# Editing an antibody Fv against a ferredoxin subunit

An arginine stands out at this site, a positive charge on a strand surrounded by hydrophobic side chains and proline-rich loops. It belongs to the target, a non-heme iron oxygenase ferredoxin subunit from unclassified Nitrososphaerota, of which this sequence may be one domain. All structures and binding outcomes here are computed, and none comes from an experiment.

Target: MRGVAEWTRACGTGEAAEGSPTAVTCAGRRMVILREGDRVYAADAACTHADADLSGGFVAPGAGPGGEPGIRCPLHLSVFELGRGVPLNPPAERPVAVYPAKIDGDSVYVEA

Starting Fv: VH: EVKLLESGGGLVQPGGSQKLSCAASGFTFKYYFMSWVRQAPGKGLEWIGEISPVYGYTNYTPSLKDKFIISRDNAKNTLYLQMSKVRSEDTALYYCARLFDYAETYWGQGTTLTVSS VL: DIVMTQAAFSNPVTLGTSASISCRSSKSSSGKGYYYILYWYLQKPGQSPQLLIYQGNKRASGVPDRFSSSGSGTDFTLRISRVEAEDVGVYYCAQLTQSGITFGGGTKLEIK

Predicted structure:
């Protein structure tokens, strides 16, 4: 059977402060975690335009179609909504990868 | 060439309502955050808020949140600012702007709202 | 909320000499200090604002290399070498945050 994606601990819940993206390394990948109340979102850390680090970006509340937050890239200001990772404005044209994430106890887990 | 043209200013009584428009051309309007910025006579710039591309989520300067409604019509390439319960301190030049481009910003010439007693 | 503080007037300068315009941020509301993305705008008399500096220290298109910006922490400075008559106007610093853009009060550049 092909490898099944597994829940990997990304960080402590207290490390994922609300209102700012948090850089983590999870399952060998550089990711960002964004916490919004009891919801968490996980995505690749690299902006798809010029590889800027999205952990230095700004939260865009409600950017996504289901009310999901987004991250405004700090380099060229494209916003990636974290439901599907879709860039909302240029220059980015390709999505960032997003991953299922959850809070379980005092830790954040990502399914990668 | 990016162009932004505001309209709908003029004289308004205190307590009244007004809706400003901004016609956009020269770019794919629906892909860009758009902002309103105002400048009272002799004063500095004040960012009112923005509206996201595509889904139209709005974000406002907190002290102005209950006073203004930003909306957009992507089919008409038009940005709107709805104001209610205007007061004398709302007298200002109102700019339509595209601010969150990488190395560039674009501003209209502004439209003047005057709230007279 | 962030407050961007500027003196209302610069010290008057002689044409061809240097000017400095200061800006202070009230500081991030997060648990750690960080640099906000800083912008500088010039508004010449009777004109709409124009972008001079983005991302803290990068010149916008068409802005001469005599304009530069520097800073650390919460203190930022716009420097104008070889001041020209066309540089007269009001200079605004601004920061982008998750709450949008916040402008300083503006500093009027005066020439002797």
């Amino acid at each position: 059977m092909r490898g099944v994606a597994e829940w990997t601990r990304a960080c402590g819940t207290g490390e994922a402060a609300e209102g700012s993206p948090t850089a983590v390394t999870c399952a060998g990948r550089r990711m960002v975690i964004l916490r919004e109340g009891d919801r968490v979102y996980a995505a690749d850390a690299a902006c798809t335009h010029a590889d800027a680090d999205l952990s230095g970006g700004f939260v865009a509340p409600g950017a996504g179609p289901g009310g999901e937050p987004g991250i405004r890239c700090p380099l060229h200001l494209s916003v990636f909504e974290l439901g599907r990772g879709v860039p909302l404005n240029p220059p980015a044209e390709r999505p960032v990868a997003v991953y299922p994430a959850k809070i379980d106890g005092d830790s954040v887990y990502v399914e990668a | 060439e990016v162009k932004l043209l505001e309209s709908g200013g003029g004289l308004v009584q205190p307590g009244g309502s007004q809706k400003l428009s901004c016609a956009a051309s020269g770019f794919t309007f629906k892909y860009y955050f758009m902002s309103w910025v105002r400048q009272a006579p002799g004063k500095g710039l004040e960012w009112i808020g923005e509206i996201s591309p595509v889904y139209g989520y709005t974000n406002y300067t907190p002290s102005l949140k209950d006073k203004f409604i930003i909306s957009r019509d992507n089919a008409k390439n038009t940005l709107y600012l709805q104001m209610s319960k205007v007061r004398s301190e709302d007298t200002a030049l109102y700019y339509c702007a595209r601010l969150f481009d990488y190395a560039e910003t674009y501003w209209g010439q502004g439209t003047t709202l005057t709230v007279s007693s | 909320d962030i407050v961007m503080t500027q003196a209302a007037f610069s010290n008057p300068v002689t044409l061809g000499t240097s000017a400095s315009i200061s800006c202070r941020s009230s500081k991030s509301s997060s648990g750690k200090g960080y640099y906000y993305i800083l912008y500088w705008y010039l508004q010449k008399p009777g004109q709409s604002p124009q972008l001079l500096i983005y991302q803290g220290n990068k010149r916008a298109s068409g802005v001469p290399d005599r304009f530069s910006s520097s800073g650390s922490g919460t203190d930022f400075t716009l420097r104008i070498s070889r001041v020209e008559a066309e540089d007269v106007g009001v200079y605004y610093c601004a920061q982008l945050t998750q709450s949008g853009i916040t402008f300083g009060g503006g500093t009027k550049l005066e020439i002797k």

Numbering runs sequentially along each chain, and binder residues carry a VH or VL label. The arginine, target R72, starts out in a salt bridge with VH E50. Each mutant is built on and compared with the template, the best design so far.

## Mutant 1: CDR-L3

With VL L96->A and VL Q98->Y, predicted affinity falls sharply. In the template, VL L96 rests against target F58 and L77, and VL Q98 against target V59. The mutant cannot be placed reliably, so its contacts are unknown. Alanine may leave a hydrophobic gap, or tyrosine may crowd the strand. The starting design remains the template.

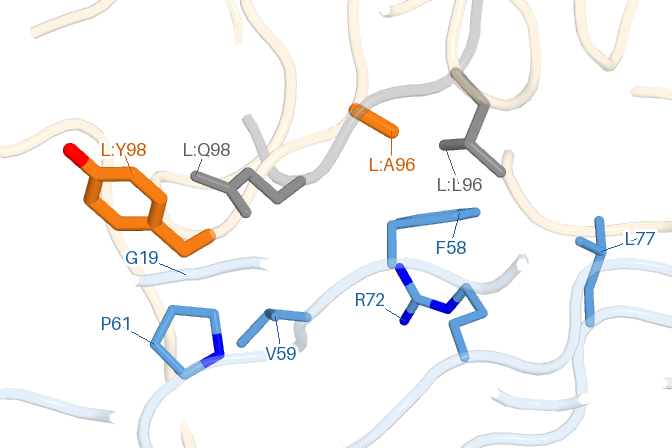
VL Q98->Y and VL L96->A near target F58, V59 and L77, with old side chains gray, new ones orange and target residues blue. Throughout, dashed lines are the polar contacts of just the one model drawn; the description keeps to bonds found in a majority of the models.

## Mutant 2: CDR-H1

VH F33->L makes predicted binding much weaker. The template's ring lies against target R72, V79 and N89, while the leucine mutant has no dependable pose. Since this edit stands alone, hydrophobicity is evidently not enough here. A broad aromatic face probably suits these neighbours better than a branched chain. VH F33 stays.

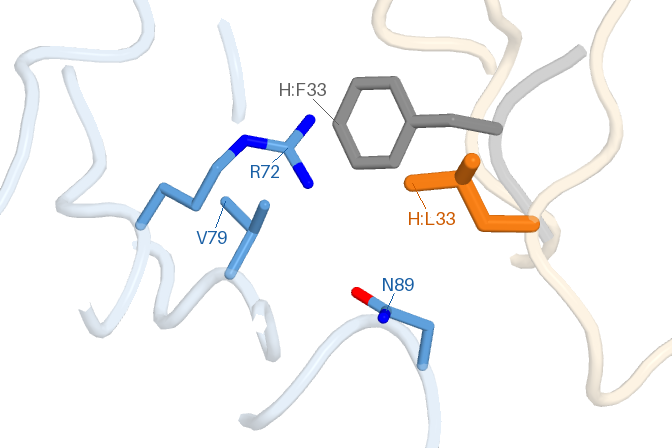
VH F33->L beside target R72, V79 and N89.

## Mutant 3: CDR-H1 and CDR-L2

Pairing VH F33->E with VL Q55->T brings a large fall in predicted affinity. The ring is gone again, along with a glutamine that touches target L75 and hydrogen-bonds to its backbone. The new arrangement is uncertain. Glutamate may sit poorly against target V79 despite the nearby arginine, and threonine may be too short to reach the backbone. Neither edit is kept.

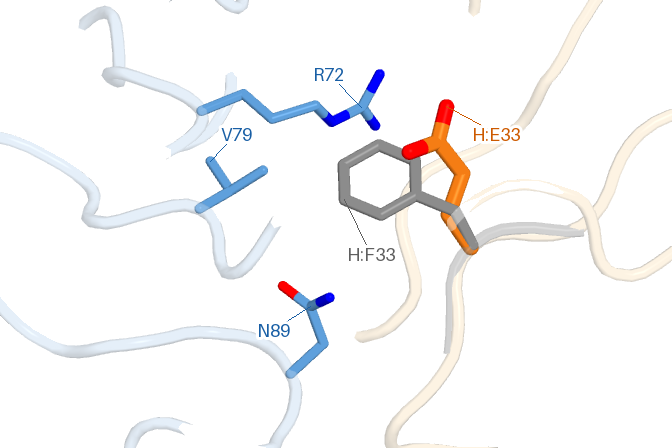
VH F33->E, laid onto the template's pose, with target R72, V79 and N89.

## Mutant 4: CDR-H2 and CDR-L3

Predicted binding is weaker with VH P53->W and VL L96->W. VH W53 loses the proline's contact with target L88, whereas VL W96 keeps target F58 and L77 and adds R72. Elsewhere, VH F33 and VH Y57 meet target L88, and VH Y55 meets target E81. The bulky rings seem to shift the interface without improving its fit, and the template is unchanged.

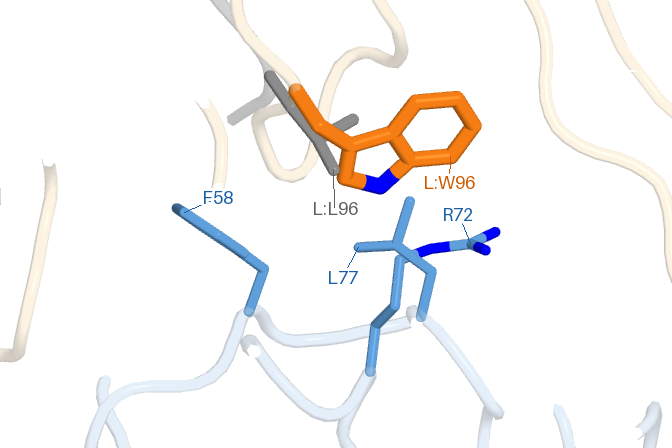
VL L96->W with target F58, R72 and L77.

## Mutant 5: CDR-H2

The mutant carrying VH E50->D and VH Y55->L has far lower predicted affinity. The template's glutamate pairs with target R72, and its tyrosine lies along target G64, P65 and L88. No trustworthy pose emerges. Aspartate keeps the charge but is a carbon shorter, which could strain the salt bridge, though the leucine may also contribute. Both edits are dropped.

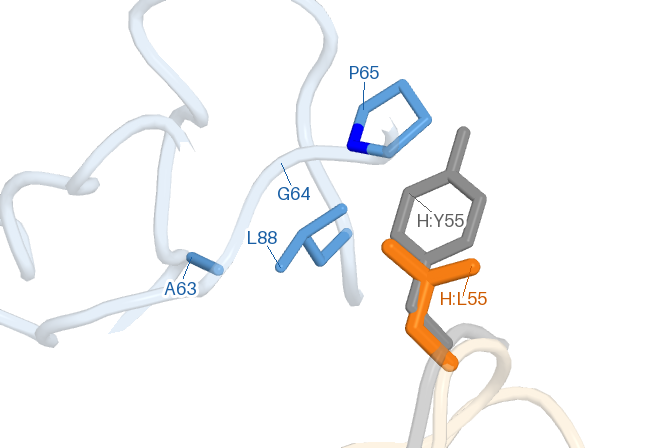
VH Y55->L near target A63, G64, P65 and L88.

## Mutant 6: CDR-H2

VH E50->R together with VH P53->R leaves predicted binding much weaker. The salt-bridge partner of target R72 becomes a like charge, and the compact proline against target L88 becomes long and charged. Repulsion is a plausible cause, but the pose is too uncertain to show it. The template stands.

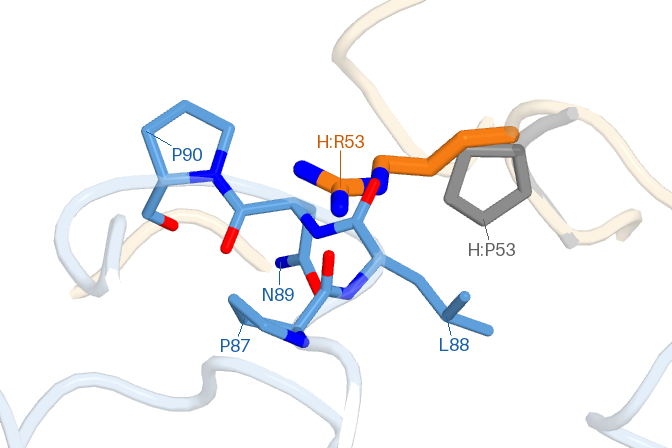
VH P53->R, superimposed on the template's pose, with target P87, L88, N89 and P90.

## Mutant 7: CDR-H2, CDR-L1 and CDR-L3

With VH Y55->G, VL I37->L and VL S99->N, predicted affinity rises. VL L37 keeps the isoleucine's contact with target F58 and also reaches P74. VH G55 gives up target G64, P65 and L88, and VH Y57 leaves target G62. Neither residue at VL 99 holds a steady contact.

Leucine's different branching may suit the target's phenylalanine and proline, but no edit can be credited alone. The tyrosine's contacts are at least dispensable in this combination. This mutant becomes the template.

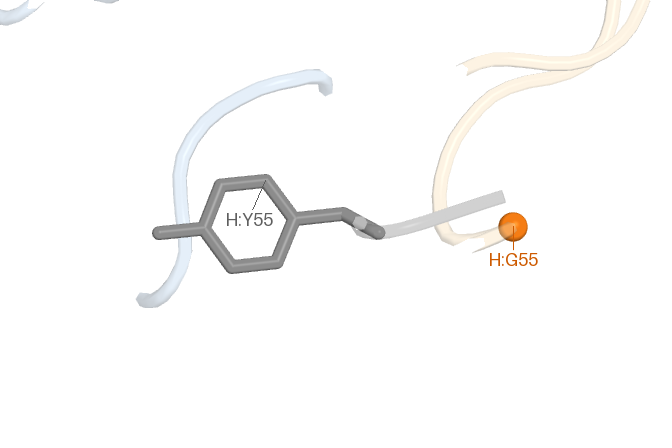
VH Y55->G, with the old binder laid onto the new pose and no target residue close enough to draw.

## Mutant 8: CDR-H3

Predicted binding is much stronger after VH F100->M and VH Y102->P. In the current template, VH F100 rests on target L77, and the methionine spans both L77 and R72. VH P102 retains the tyrosine's contact with target H76 and adds P91. Meanwhile, VL Q98 loses a hydrogen bond to the backbone of target V59.

Flexible methionine may fit between the target's side chains better than a rigid ring, and proline may steady the loop while offering a small nonpolar surface. Their shares cannot be separated, and both enter the template.

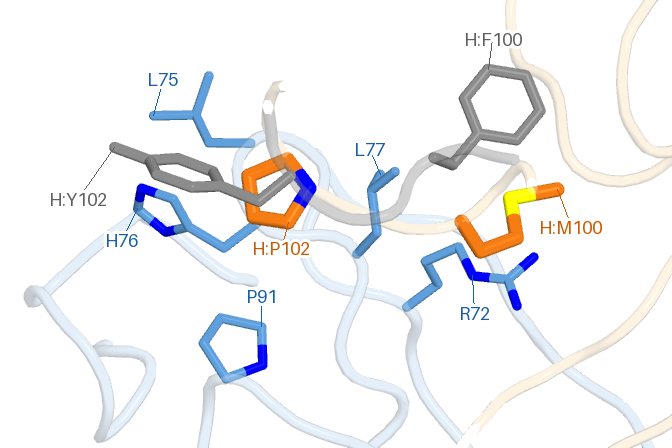
VH Y102->P and VH F100->M among target R72, L75, H76, L77 and P91.

## Mutant 9: CDR-H3 and CDR-L1

VH M100->Q with VL Y34->G lowers predicted affinity steeply. The glutamine leaves target R72 and L77 to hydrogen-bond with N89 and the backbone of P90, while VL G34 loses the tyrosine's contact with target G56. VL Y35 gains contacts with target A52 and D53, and VH P102 trades target P91 for L77. VL L37 loses target P74, and VL Q55 loses its backbone bond to target L75.

The new polar contacts apparently fail to repay these losses. The template is retained.

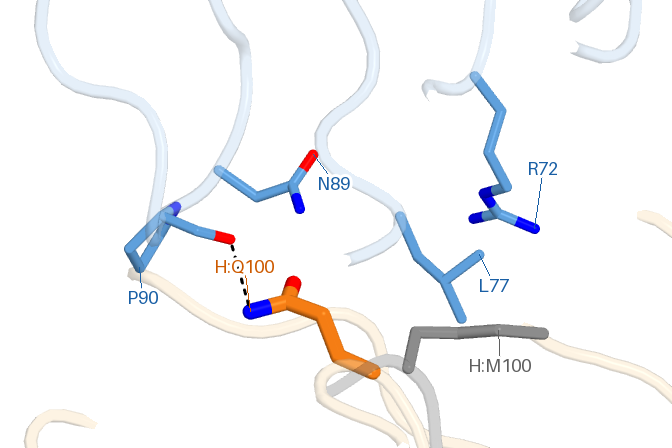
VH M100->Q with target R72, L77, N89 and P90.

## Mutant 10: CDR-H1 and CDR-H3

Combining VH Y31->S, VH Y32->I and VH M100->G gives far weaker predicted binding. VH 31 is marginal before and after. VH I32 only grazes target P90, where the tyrosine sat firmly. VH G100 loses target R72 and merely brushes H76 and L77, and VH P102 slips off target P91.

VH F33 picks up target R72 and VL Q98 regains its bond to target V59, but these gains seem too small to offset the lost packing. None of the edits carries forward.

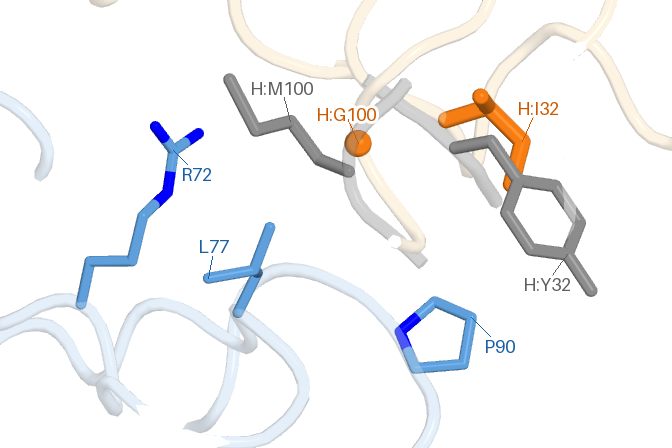
VH M100->G and VH Y32->I near target R72, L77 and P90.

## Mutant 11: CDR-H1

On its own, VH Y32->K causes a large drop in predicted affinity. Lysine makes only glancing contact with target P90, as isoleucine did. Aromatic faces stack well on proline rings, which probably explains the preference for tyrosine. The template keeps VH Y32.

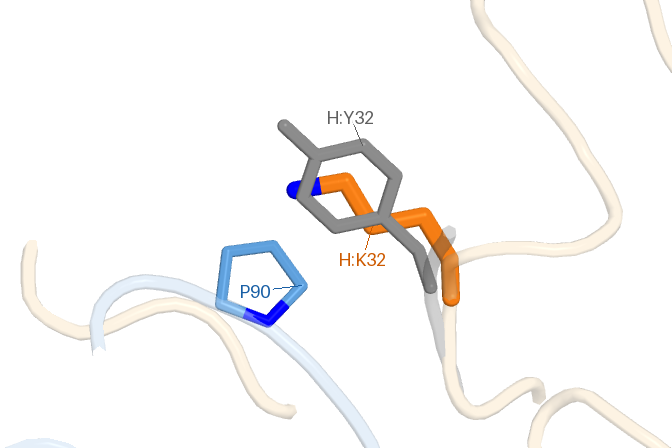
VH Y32->K next to target P90.

## Mutant 12: CDR-H2 and CDR-L3

Predicted binding is far weaker with VH E50->Y, VH P53->I and VL T97->V, and the model settles on no reliable pose. In the template, VH P53 just skims target L88 and N89, and VL T97 skims target F58. Losing the salt bridge to target R72 is therefore the likeliest cause, though it is not isolated. The mutant is set aside.

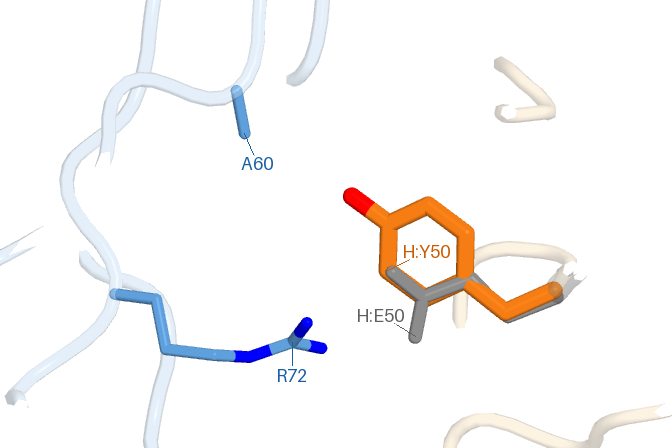
VH E50->Y, overlaid on the template's pose, with target A60 and R72.

## Mutant 13: CDR-H1

VH Y31->K raises predicted affinity. Tyrosine and lysine both make only light contact with target L88, N89 and P90, so the contacts do not explain the gain. The same substitution has the opposite effect one position along, where it removes firm packing. VH K31 joins the template.

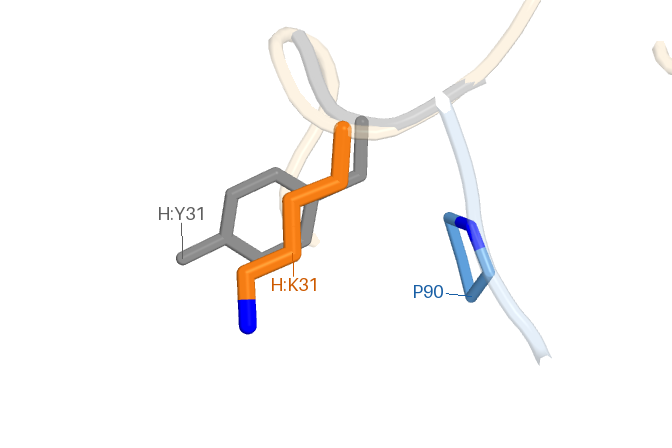
VH Y31->K near target P90.

## Mutant 14: CDR-H1, CDR-L1 and CDR-L3

With VH Y32->D, VL Y39->H and VL L96->F, predicted affinity falls a long way. Aspartate hardly reaches target P90, and histidine loses the light touch of VL Y39 on target L77. VL F96 keeps target F58 and adds L77, while VH P102 moves from target P91 to L77. Given mutant 11, losing VH Y32 could account for much of the fall. The template is unchanged.

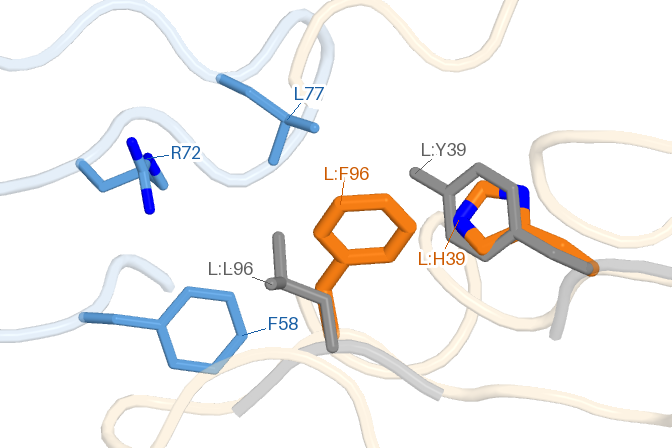
VL L96->F and VL Y39->H with target F58, R72 and L77.

## The resulting design

Mutant 13 is the best overall, with a confidently modelled interface and much stronger predicted binding than the start. It carries VH Y31->K, VH Y55->G, VH F100->M, VH Y102->P, VL I37->L and VL S99->N.

Final Fv: VH: EVKLLESGGGLVQPGGSQKLSCAASGFTFKKYFMSWVRQAPGKGLEWIGEISPVGGYTNYTPSLKDKFIISRDNAKNTLYLQMSKVRSEDTALYYCARLMDPAETYWGQGTTLTVSS VL: DIVMTQAAFSNPVTLGTSASISCRSSKSSSGKGYYYLLYWYLQKPGQSPQLLIYQGNKRASGVPDRFSSSGSGTDFTLRISRVEAEDVGVYYCAQLTQNGITFGGGTKLEIK

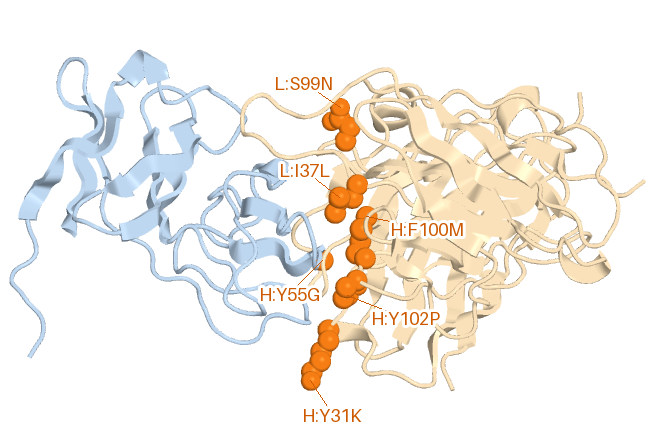
The final complex, with the target pale blue, the binder pale orange and side chains that differ from the start as orange spheres.

## What this target wants

The predictions favor aromatic rings at VH 32, against target P90, and VH 33, against target V79 and N89. Single edits support both. They also favor glutamate at VH 50 opposite target R72, although its replacements always come with other edits.

In CDR-H3, the favored pair is a flexible, nonpolar methionine at VH 100, across target R72 and L77, and a compact proline at VH 102, against target H76 and P91. Leucines at VL 37 and VL 96 cover target P74 and F58 respectively, and VL Q55 reaches the backbone of target L75. Around these, VH P53 meets target N89, VH Y57 meets target A60, P61 and A63, and VL Q98 meets target F58. Lysine is favored over tyrosine at peripheral VH 31.

The predictions argue against removing the anchoring rings or shortening, neutralizing or reversing the charged side chain at VH 50. Less directly, they disfavor glutamine or glycine at VH 100, bulk at VH 53, and alanine or aromatics at VL 96. Extra contacts appear to be poor compensation when the central packing is disturbed.